# Designing an antibody against an Aquabacterium PAS domain protein

The target is a PAS domain-containing protein from Aquabacterium, possibly just one domain of it. All structures and binding effects here are computed, and none has been tested experimentally.

Target sequence: MTPPASLLPAAREIERGTILVLTLDLRQRIRYCSPAMAQATGFAPHELVREPLQRLRHPDMPMRVMRELWEALEAGVAWVAPFKLACKDGGHCWARASFAPVVDRHGGLSIVVVLTRPGAIHVRGAEALYAAMRNRTTAWLETLAAHRRELPDVLRW

Starting antibody Fv: VH: EVQLVESGGGLIQPGGSLRLSCSASEFFSLEDRLTWVRQAPGKGLEWVSIIILRAFKLYADSVKGRFSISRDDSRNTLYLQMNSLRAEDTAVYYCARYTDPDESDPDDEVKEIWGQGTMVTVSS VL: QSALTQPPSASGSPGQSVTISCTGTRSDGIDYDYLSWYQQHPGKAPKLIISEANKRPSGVPARFSGSKSGNRASLTVSGLQTEDEADYYCSSFAGNKLESVFGTGTKVTVL

A model of the two together, with the target as the first chain:
């Protein structure tokens, strides 16, 4: 028996004009989370502070993308891409995510994460590309190459 | 007990190059902040450089463009490559490791460990 | 030239208190909540004695305390002992230059 569609969590959207901010330590734990996270994800800031970033990573985010993120940050380089956030109700929220290492006020590093509402074309491109990455097949490699040529700006800002 | 040991100091002519090493008795974590600090004879401490993660690096203005910090985690060693040396680079060079507290443990504290230094003399 | 200025020397008799100032400028980009103090005996590496303006690492005697106000930090050594004779440096990250900086240093003499 297939469960009714009404039992599936609805996708949430970041409100137009809203900017969500997180900061992370170098162990990928959330140090600060702006209050607007509640609207976007259903999590209050106190539910996220001191938690791993993985709390917000939707399972559809490919491990290859996450590896590319952390390789960029380890090299001191900013990373920008569509990011599928996990929501408290089990749903998801797409964001345009910018991760950047910054020198914090005591001379160490923090990672600043800025999340904004993504364009619909970027979301559609990310859904297709990330699904291809998760399948990890010869067809996946061919689909990925073709998709990037047709929608090259979908993962670039 | 963690120990840091600097090596590679010595006498060099102006314009020469020298590479300092800092060996640790325990492996460096990627998030450790690894620094070089120098002290000219009879003078105060001067920060030289820091590396955090694989390649995030900062340098004092006085050494920028001449010195290069790096780390080799497989050898558990921090390096300072010093080029175009000048008389004012004459100093004892210390390495230091700064470890941030684990934020999940409110009783944890900053841990900072220093080597005993290696002398670099730049003289005609 | 260091952005953090300390008196060149300070002295006291055993049992007395000594306070060392560390003064920057309003434009130095220093967060004085994260200023550190170091003790250095002759021929030895520096040792951290105060972090985050007033936090004392494990193993540092309670007679060492730190404070800050505006662009000024202070280290106080109460109940001065002969082993406290050393050089003392404040240190912080200077955001205006993206460099760490050490203060000019203070030699403490126990009379």
């Amino acid at each position: 028996m297939t469960p009714p569609a009404s039992l599936l969590p609805a996708a949430r959207e970041i409100e137009r004009g809203t900017i969500l901010v997180l900061t992370l330590d170098l162990r990928q734990r959330i140090r600060y989370c702006s209050p607007a996270m509640a609207q976007a994800t259903g999590f209050a800031p106190h539910e996220l502070v001191r938690e791993p970033l993985q709390r917000l990573r939707h399972p559809d985010m490919p491990m290859r993308v996450m590896r590319e993120l952390w390789e960029a940050l380890e090299a001191g380089v900013a990373w920008v891409a569509p990011f599928k956030l996990a929501c408290k109700d089990g749903g998801h929220c797409w964001a345009r995510a910018s991760f950047a290492p910054v020198v914090d006020r005591h001379g160490g590093l923090s990672i600043v994460v800025v999340l904004t509402r993504p364009g619909a074309i970027h979301v559609r491109g990310a859904e297709a590309l990330y699904a291809a990455m998760r399948n990890r097949t010869t067809a996946w490699l061919e689909t990925l190459a073709a998709h990037r040529r047709e929608l090259p700006d979908v993962l670039r800002w | 007990e963690v120990q840091l040991v600097e090596s590679g100091g010595g006498l060099i002519q102006p314009g020469g190059s020298l590479r300092l090493s800092c060996s640790a008795s325990e492996f460096f974590s990627l998030e450790d902040r690894l620094t070089w600090v120098r002290q000219a004879p009879g003078k105060g401490l001067e920060w030289v450089s820091i590396i955090i993660l694989r390649a995030f690096k900062l340098y004092a203005d006085s050494v920028k463009g001449r010195f290069s910090i790096s780390r080799d985690d497989s050898r558990n060693t921090l390096y300072l490559q010093m080029n175009s040396l000048r008389a004012e680079d004459t100093a004892v060079y210390y390495c230091a490791r700064y470890t941030d507290p684990d934020e999940s443990d409110p009783d944890d504290e900053v841990k900072e460990i220093w080597g005993q230094g290696t002398m670099v003399t730049v003289s005609s | 030239q260091s952005a953090l200025t300390q008196p060149p020397s300070a002295s006291g008799s055993p049992g007395q208190s000594v306070t060392i100032s560390c003064t920057g400028t309003r434009s130095d980009g220093i967060d004085y909540d994260y200023l550190s103090w170091y003790q250095q005996h002759p021929g030895k590496a520096p040792k951290l004695i105060i972090s985050e303006a007033n936090k004392r690492p494990s193993g540092v005697p309670a007679r060492f305390s730190g404070s800050k106000s505006g662009n000024r930090a202070s280290l106080t050594v109460s109940g001065l002992q002969t082993e406290d004779e050393a050089d003392y440096y404040c240190s912080s990250f200077a955001g205006n230059k993206l460099e760490s900086v050490f203060g000019t240093g203070t030699k403490v003499t126990v009379l």

H: and L: mark the binder's heavy and light chains, each numbered sequentially. Unprefixed residues belong to the target.

Initially, CDR-H2 rests against helix residues E74 and A75 and strand residues V103, G108 and L109. CDR-H1 reaches L26, R27, E74 and H106, while H:E103 in CDR-H3 pairs with R31. The light chain covers the R105–H106 loop. Each trial modifies the working design, the best so far, and is compared with it.

## Trial 1: H:A55->G + H:S104->D

Problem: H:A55 in CDR-H2 touches A75 and forms a backbone hydrogen bond with E74. H:S104 in CDR-H3 grazes R50. What do glycine and aspartate do here?

Solution: Predicted affinity rises sharply, and both replacements are kept. H:G55 retains the backbone bond, while H:D104 forms salt bridges with R29, R31 and R50. H:D102 also pairs with R29. Matching this arginine cluster plausibly helps, though glycine may contribute too.

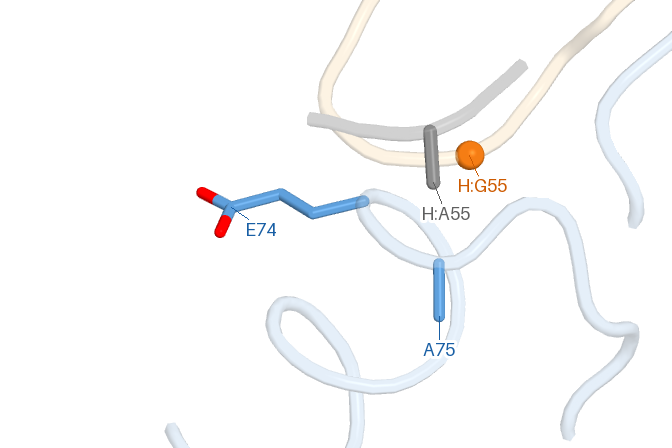
H:A55->G beside E74 and A75, with the old side chain gray, the new one orange and target residues blue. Throughout, dashed lines are the polar contacts of just the one model drawn; only those that persist from model to model count as bonds in the text.

## Trial 2: H:E31->R

Problem: H:E31 in CDR-H1 touches L26 and forms a salt bridge with R27. How does reversing its charge fare?

Solution: The calculation favors arginine, which joins the working design. H:R31 lies against L26 and R27, H:D102 gains contact with R27, and H:R33 regains a hydrogen bond to H106. These gains may outweigh the neighboring positive charges, but the contacts offer only a partial explanation.

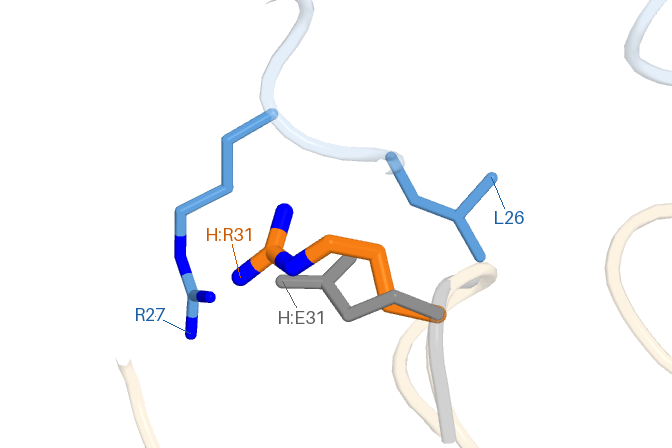
H:E31->R beside L26 and R27.

## Trial 3: H:V110->P

Problem: H:V110 in CDR-H3 has no lasting target contact. Does proline make a difference?

Solution: It is predicted to be harmful and is dropped. Proline makes no steady contact either, and H:I52 loses touch with G108. Its restricted backbone may disturb the binding loops indirectly.

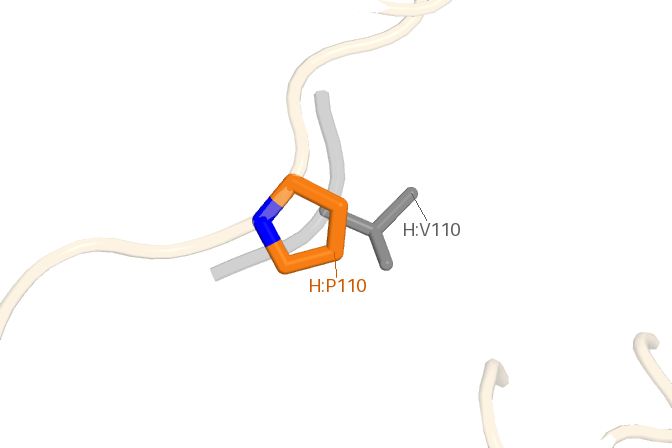
H:V110->P, with no target residue near enough to draw.

## Trial 4: H:L58->P + H:D100->E

Problem: H:L58 in CDR-H2 brushes V103, and H:D100 in CDR-H3 brushes R27 and H106. What follows from replacing both?

Solution: The calculation strongly disfavors the pair, and neither is kept. The binder can no longer be placed reliably. Proline, lacking a backbone NH, may distort CDR-H2, although this trial cannot separate the replacements.

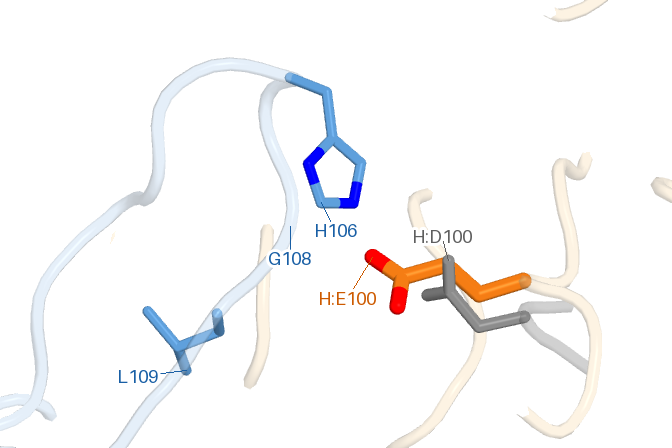
H:D100->E near H106, G108 and L109.

## Trial 5: H:R31->F + H:R33->H

Problem: In CDR-H1, H:R31 contacts L26 and R27, while H:R33 hydrogen-bonds to H106 and lies against G108. How do rings compare with these arginines?

Solution: Predicted affinity falls steeply, so both arginines stay. The modeled binding arrangement is uncertain. Histidine may lack the reach to bond with H106, or phenylalanine may fit poorly beside L26.

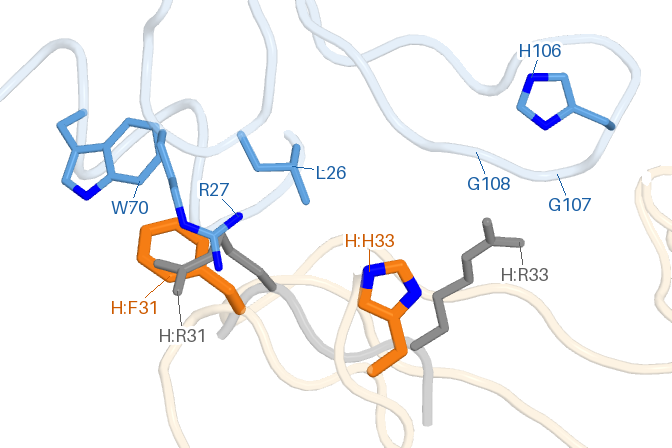
H:R31->F + H:R33->H near L26, R27, W70 and H106–G108.

## Trial 6: H:R54->K + H:G55->E

Problem: Both CDR-H2 residues form backbone hydrogen bonds with E74, and H:R54 adds a salt bridge. What happens with lysine and glutamate?

Solution: The pair is predicted to be very harmful and is discarded. H:K54 preserves arginine's contacts, but H:E55 touches A75 and loses the backbone bond. A larger, acidic residue may be unsuitable so near E74, though lysine could share responsibility.

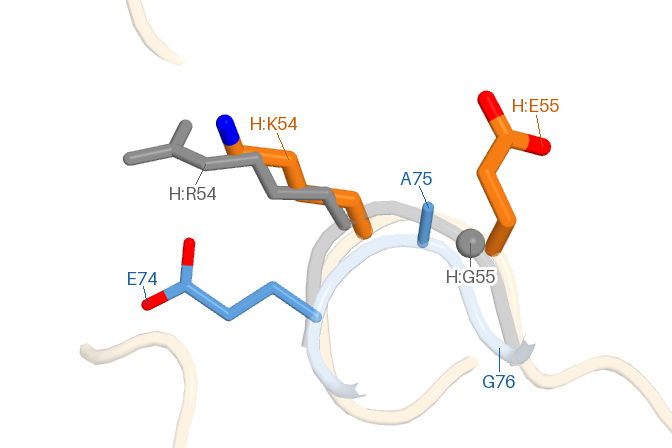
H:R54->K + H:G55->E beside E74, A75 and G76.

## Trial 7: H:L30->F + L:D31->N

Problem: H:L30 in CDR-H1 rests on E74, and L:D31 in CDR-L1 forms a salt bridge with R105. What is the effect of enlarging one and neutralizing the other?

Solution: The result is strongly disfavored by the calculation, leaving the working design unchanged. No dependable complex emerges. Crowding at the helix or altered polar interactions with the R105 loop could be responsible.

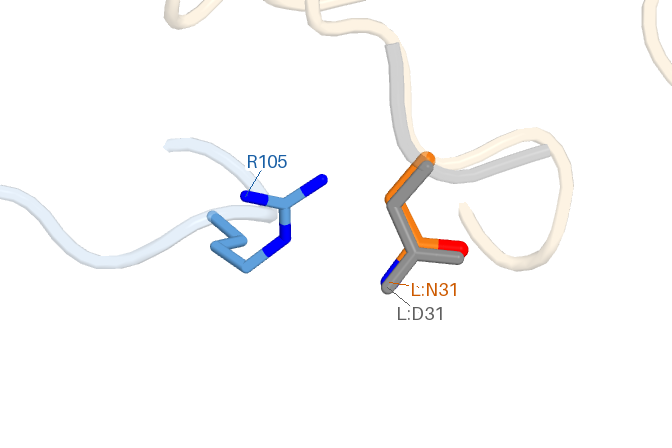
L:D31->N beside R105.

## Trial 8: H:L53->V

Problem: H:L53 in CDR-H2 sits among L26, E74 and L109. How does a shorter hydrophobic residue perform?

Solution: Predicted affinity falls a long way, and leucine stays. Valine still touches L26 and E74 but misses L109, while H:R31 loses L26. This single replacement suggests that leucine's length and shape are needed to fill the space between the target leucines.

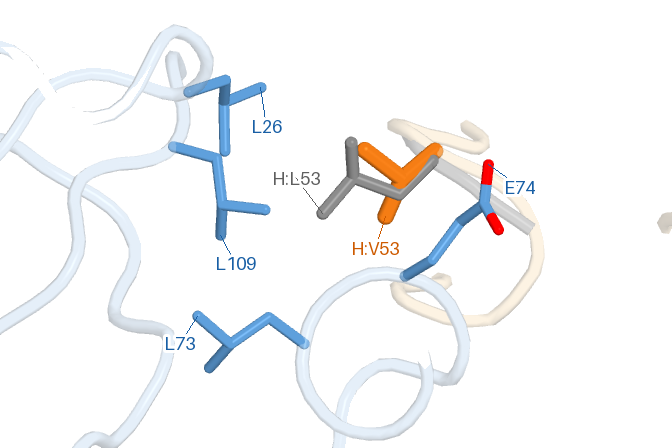
H:L53->V among L26, L73, E74 and L109.

## Trial 9: H:R31->E + H:D104->S

Problem: H:R31 contacts L26 and R27, and H:D104 pairs with R29, R31 and R50. What does restoring the starting residues do?

Solution: The calculation disfavors the reversal, which is not kept. H:E31 recovers its salt bridge with R27, but H:S104 only skims R50. Weaker engagement of the arginine cluster may contribute, alongside giving up the arginine favored in trial 2.

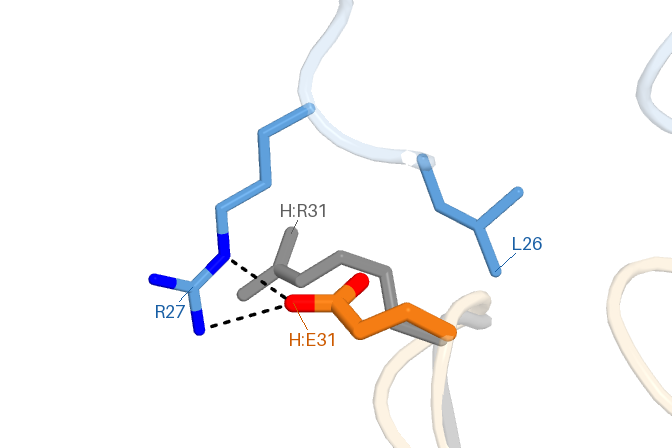
H:R31->E beside L26 and R27.

## Trial 10: L:D31->L + L:Y34->F

Problem: In CDR-L1, L:D31 pairs with R105, and L:Y34 lies against R105 and H106. What comes of removing their polar groups?

Solution: This is predicted to be highly harmful, and both originals remain. The binder's placement becomes unreliable. The polar target loop may need hydrogen-bonding partners, but the loss cannot be assigned to either replacement.

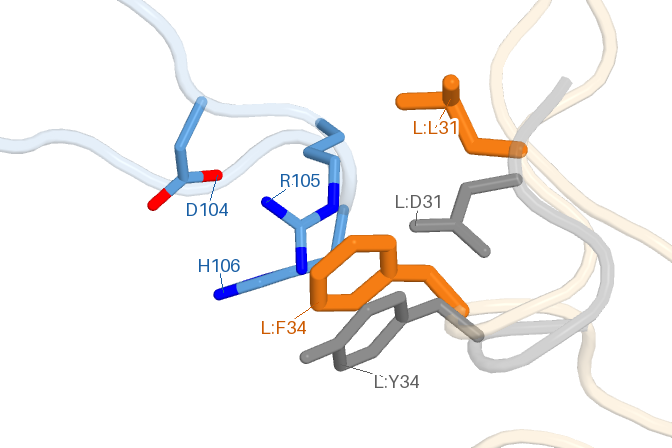
L:D31->L + L:Y34->F near D104, R105 and H106, with the variant overlaid on the earlier design's pose.

## Trial 11: L:G95->Y + L:L98->K

Problem: Neither CDR-L3 residue contacts the target consistently. What changes with tyrosine and lysine?

Solution: Predicted affinity rises, and both are carried forward. L:Y95 lies across V103, D104 and R105, while L:K98 and H:L58 contact V103. The added coverage probably helps, though individual contributions are unresolved. L:D31 loses its salt bridge with R105, so that bridge appears dispensable here.

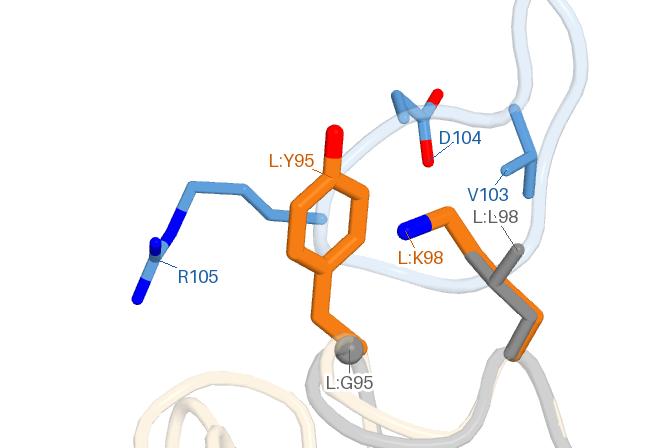
L:G95->Y + L:L98->K beside V103, D104 and R105.

## Trial 12: H:L53->K + H:R54->Y

Problem: H:L53 contacts L26, E74 and L109, while H:R54 pairs with E74. How do lysine and tyrosine fare in their places?

Solution: The calculation strongly disfavors them, and they are dropped. No binding arrangement is credible enough to inspect. Lysine would put a charge between hydrophobic residues, and tyrosine cannot form the salt bridge, so either might be costly.

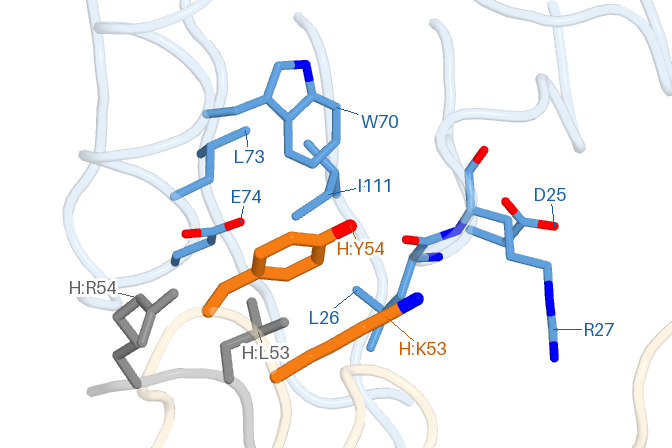
H:L53->K + H:R54->Y near L26, W70, L73 and E74, with the variant overlaid on the earlier design's pose.

## Trial 13: H:D100->E + L:S100->H

Problem: H:D100 in CDR-H3 and L:S100 in CDR-L3 currently lack steady target contacts. Do larger side chains matter?

Solution: The pair is predicted to be harmless but no real help, and is not adopted. H:E100 remains unengaged. L:H100 touches G107, while H:R33 loses its hydrogen bond to that residue's backbone, possibly an even trade.

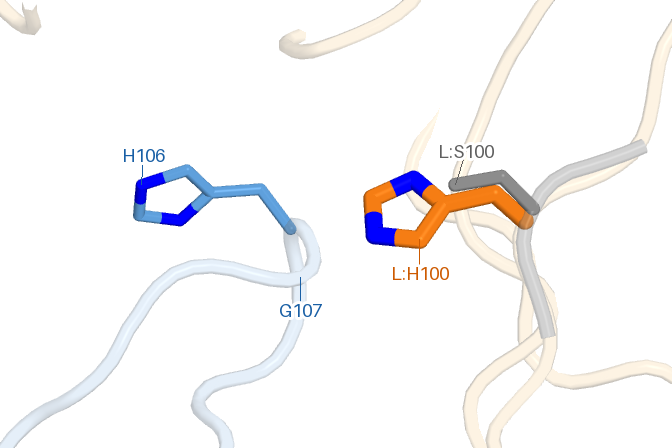
L:S100->H beside H106 and G107.

## Trial 14: H:D100->E + L:Y32->L

Problem: Like H:D100, L:Y32 in CDR-L1 has no persistent target contact. What happens when these become glutamate and leucine?

Solution: Predicted affinity is about unchanged, and the working design stands. H:E100 only grazes R27 and H106, and L:L32 stays unengaged. With glutamate tolerated in two pairings, H:L58->P becomes the likelier cause of the loss in trial 4.

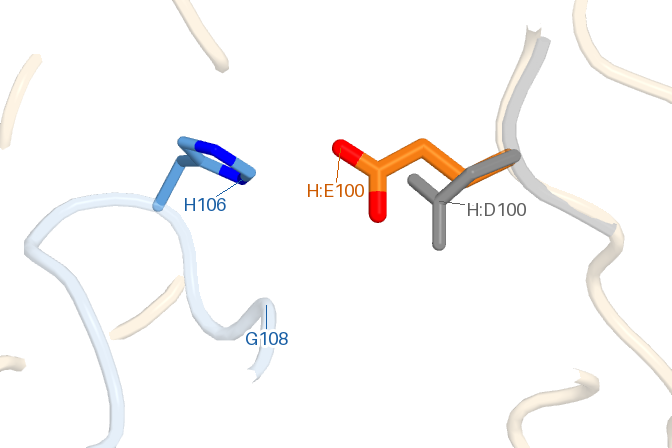
H:D100->E near H106 and G108.

## What this target wants from a binder

The best design comes from trial 11 and carries H:E31->R + H:A55->G + H:S104->D + L:G95->Y + L:L98->K. Its interface is modeled with confidence, and its predicted affinity is far above the starting design's.

Final sequence: VH: EVQLVESGGGLIQPGGSLRLSCSASEFFSLRDRLTWVRQAPGKGLEWVSIIILRGFKLYADSVKGRFSISRDDSRNTLYLQMNSLRAEDTAVYYCARYTDPDEDDPDDEVKEIWGQGTMVTVSS VL: QSALTQPPSASGSPGQSVTISCTGTRSDGIDYDYLSWYQQHPGKAPKLIISEANKRPSGVPARFSGSKSGNRASLTVSGLQTEDEADYYCSSFAYNKKESVFGTGTKVTVL

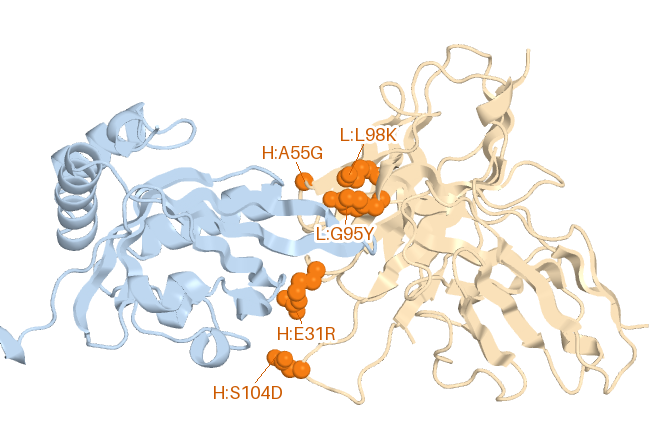
The final complex, with the target pale blue, the binder pale orange and side chains that differ from the start as orange spheres.

The predictions favor acidic residues at H:102–104 facing R29, R31 and R50. In CDR-H2, they favor leucine at H:53 reaching L26 and L109, with H:R54 and a small H:G55 holding E74. H:I52 and H:F56 supply further hydrophobic contact around L109.

Around V103–G108, the favored design combines hydrogen bonds from H:R33 and L:D31, aromatic contacts from L:Y34, L:F93 and L:Y95, and the long side chain of L:K98. Beside L26 and R27, arginine at H:31 is preferred to glutamate despite its charge.

The predictions argue against shortening H:L53 or placing proline at H:110. Paired trials also caution against proline at H:58, glutamate at H:55, lysine at H:53, rings at H:30, H:31, H:33 or H:54, and removing CDR-L1's charge or polar groups at L:31 and L:34, although those effects were not isolated.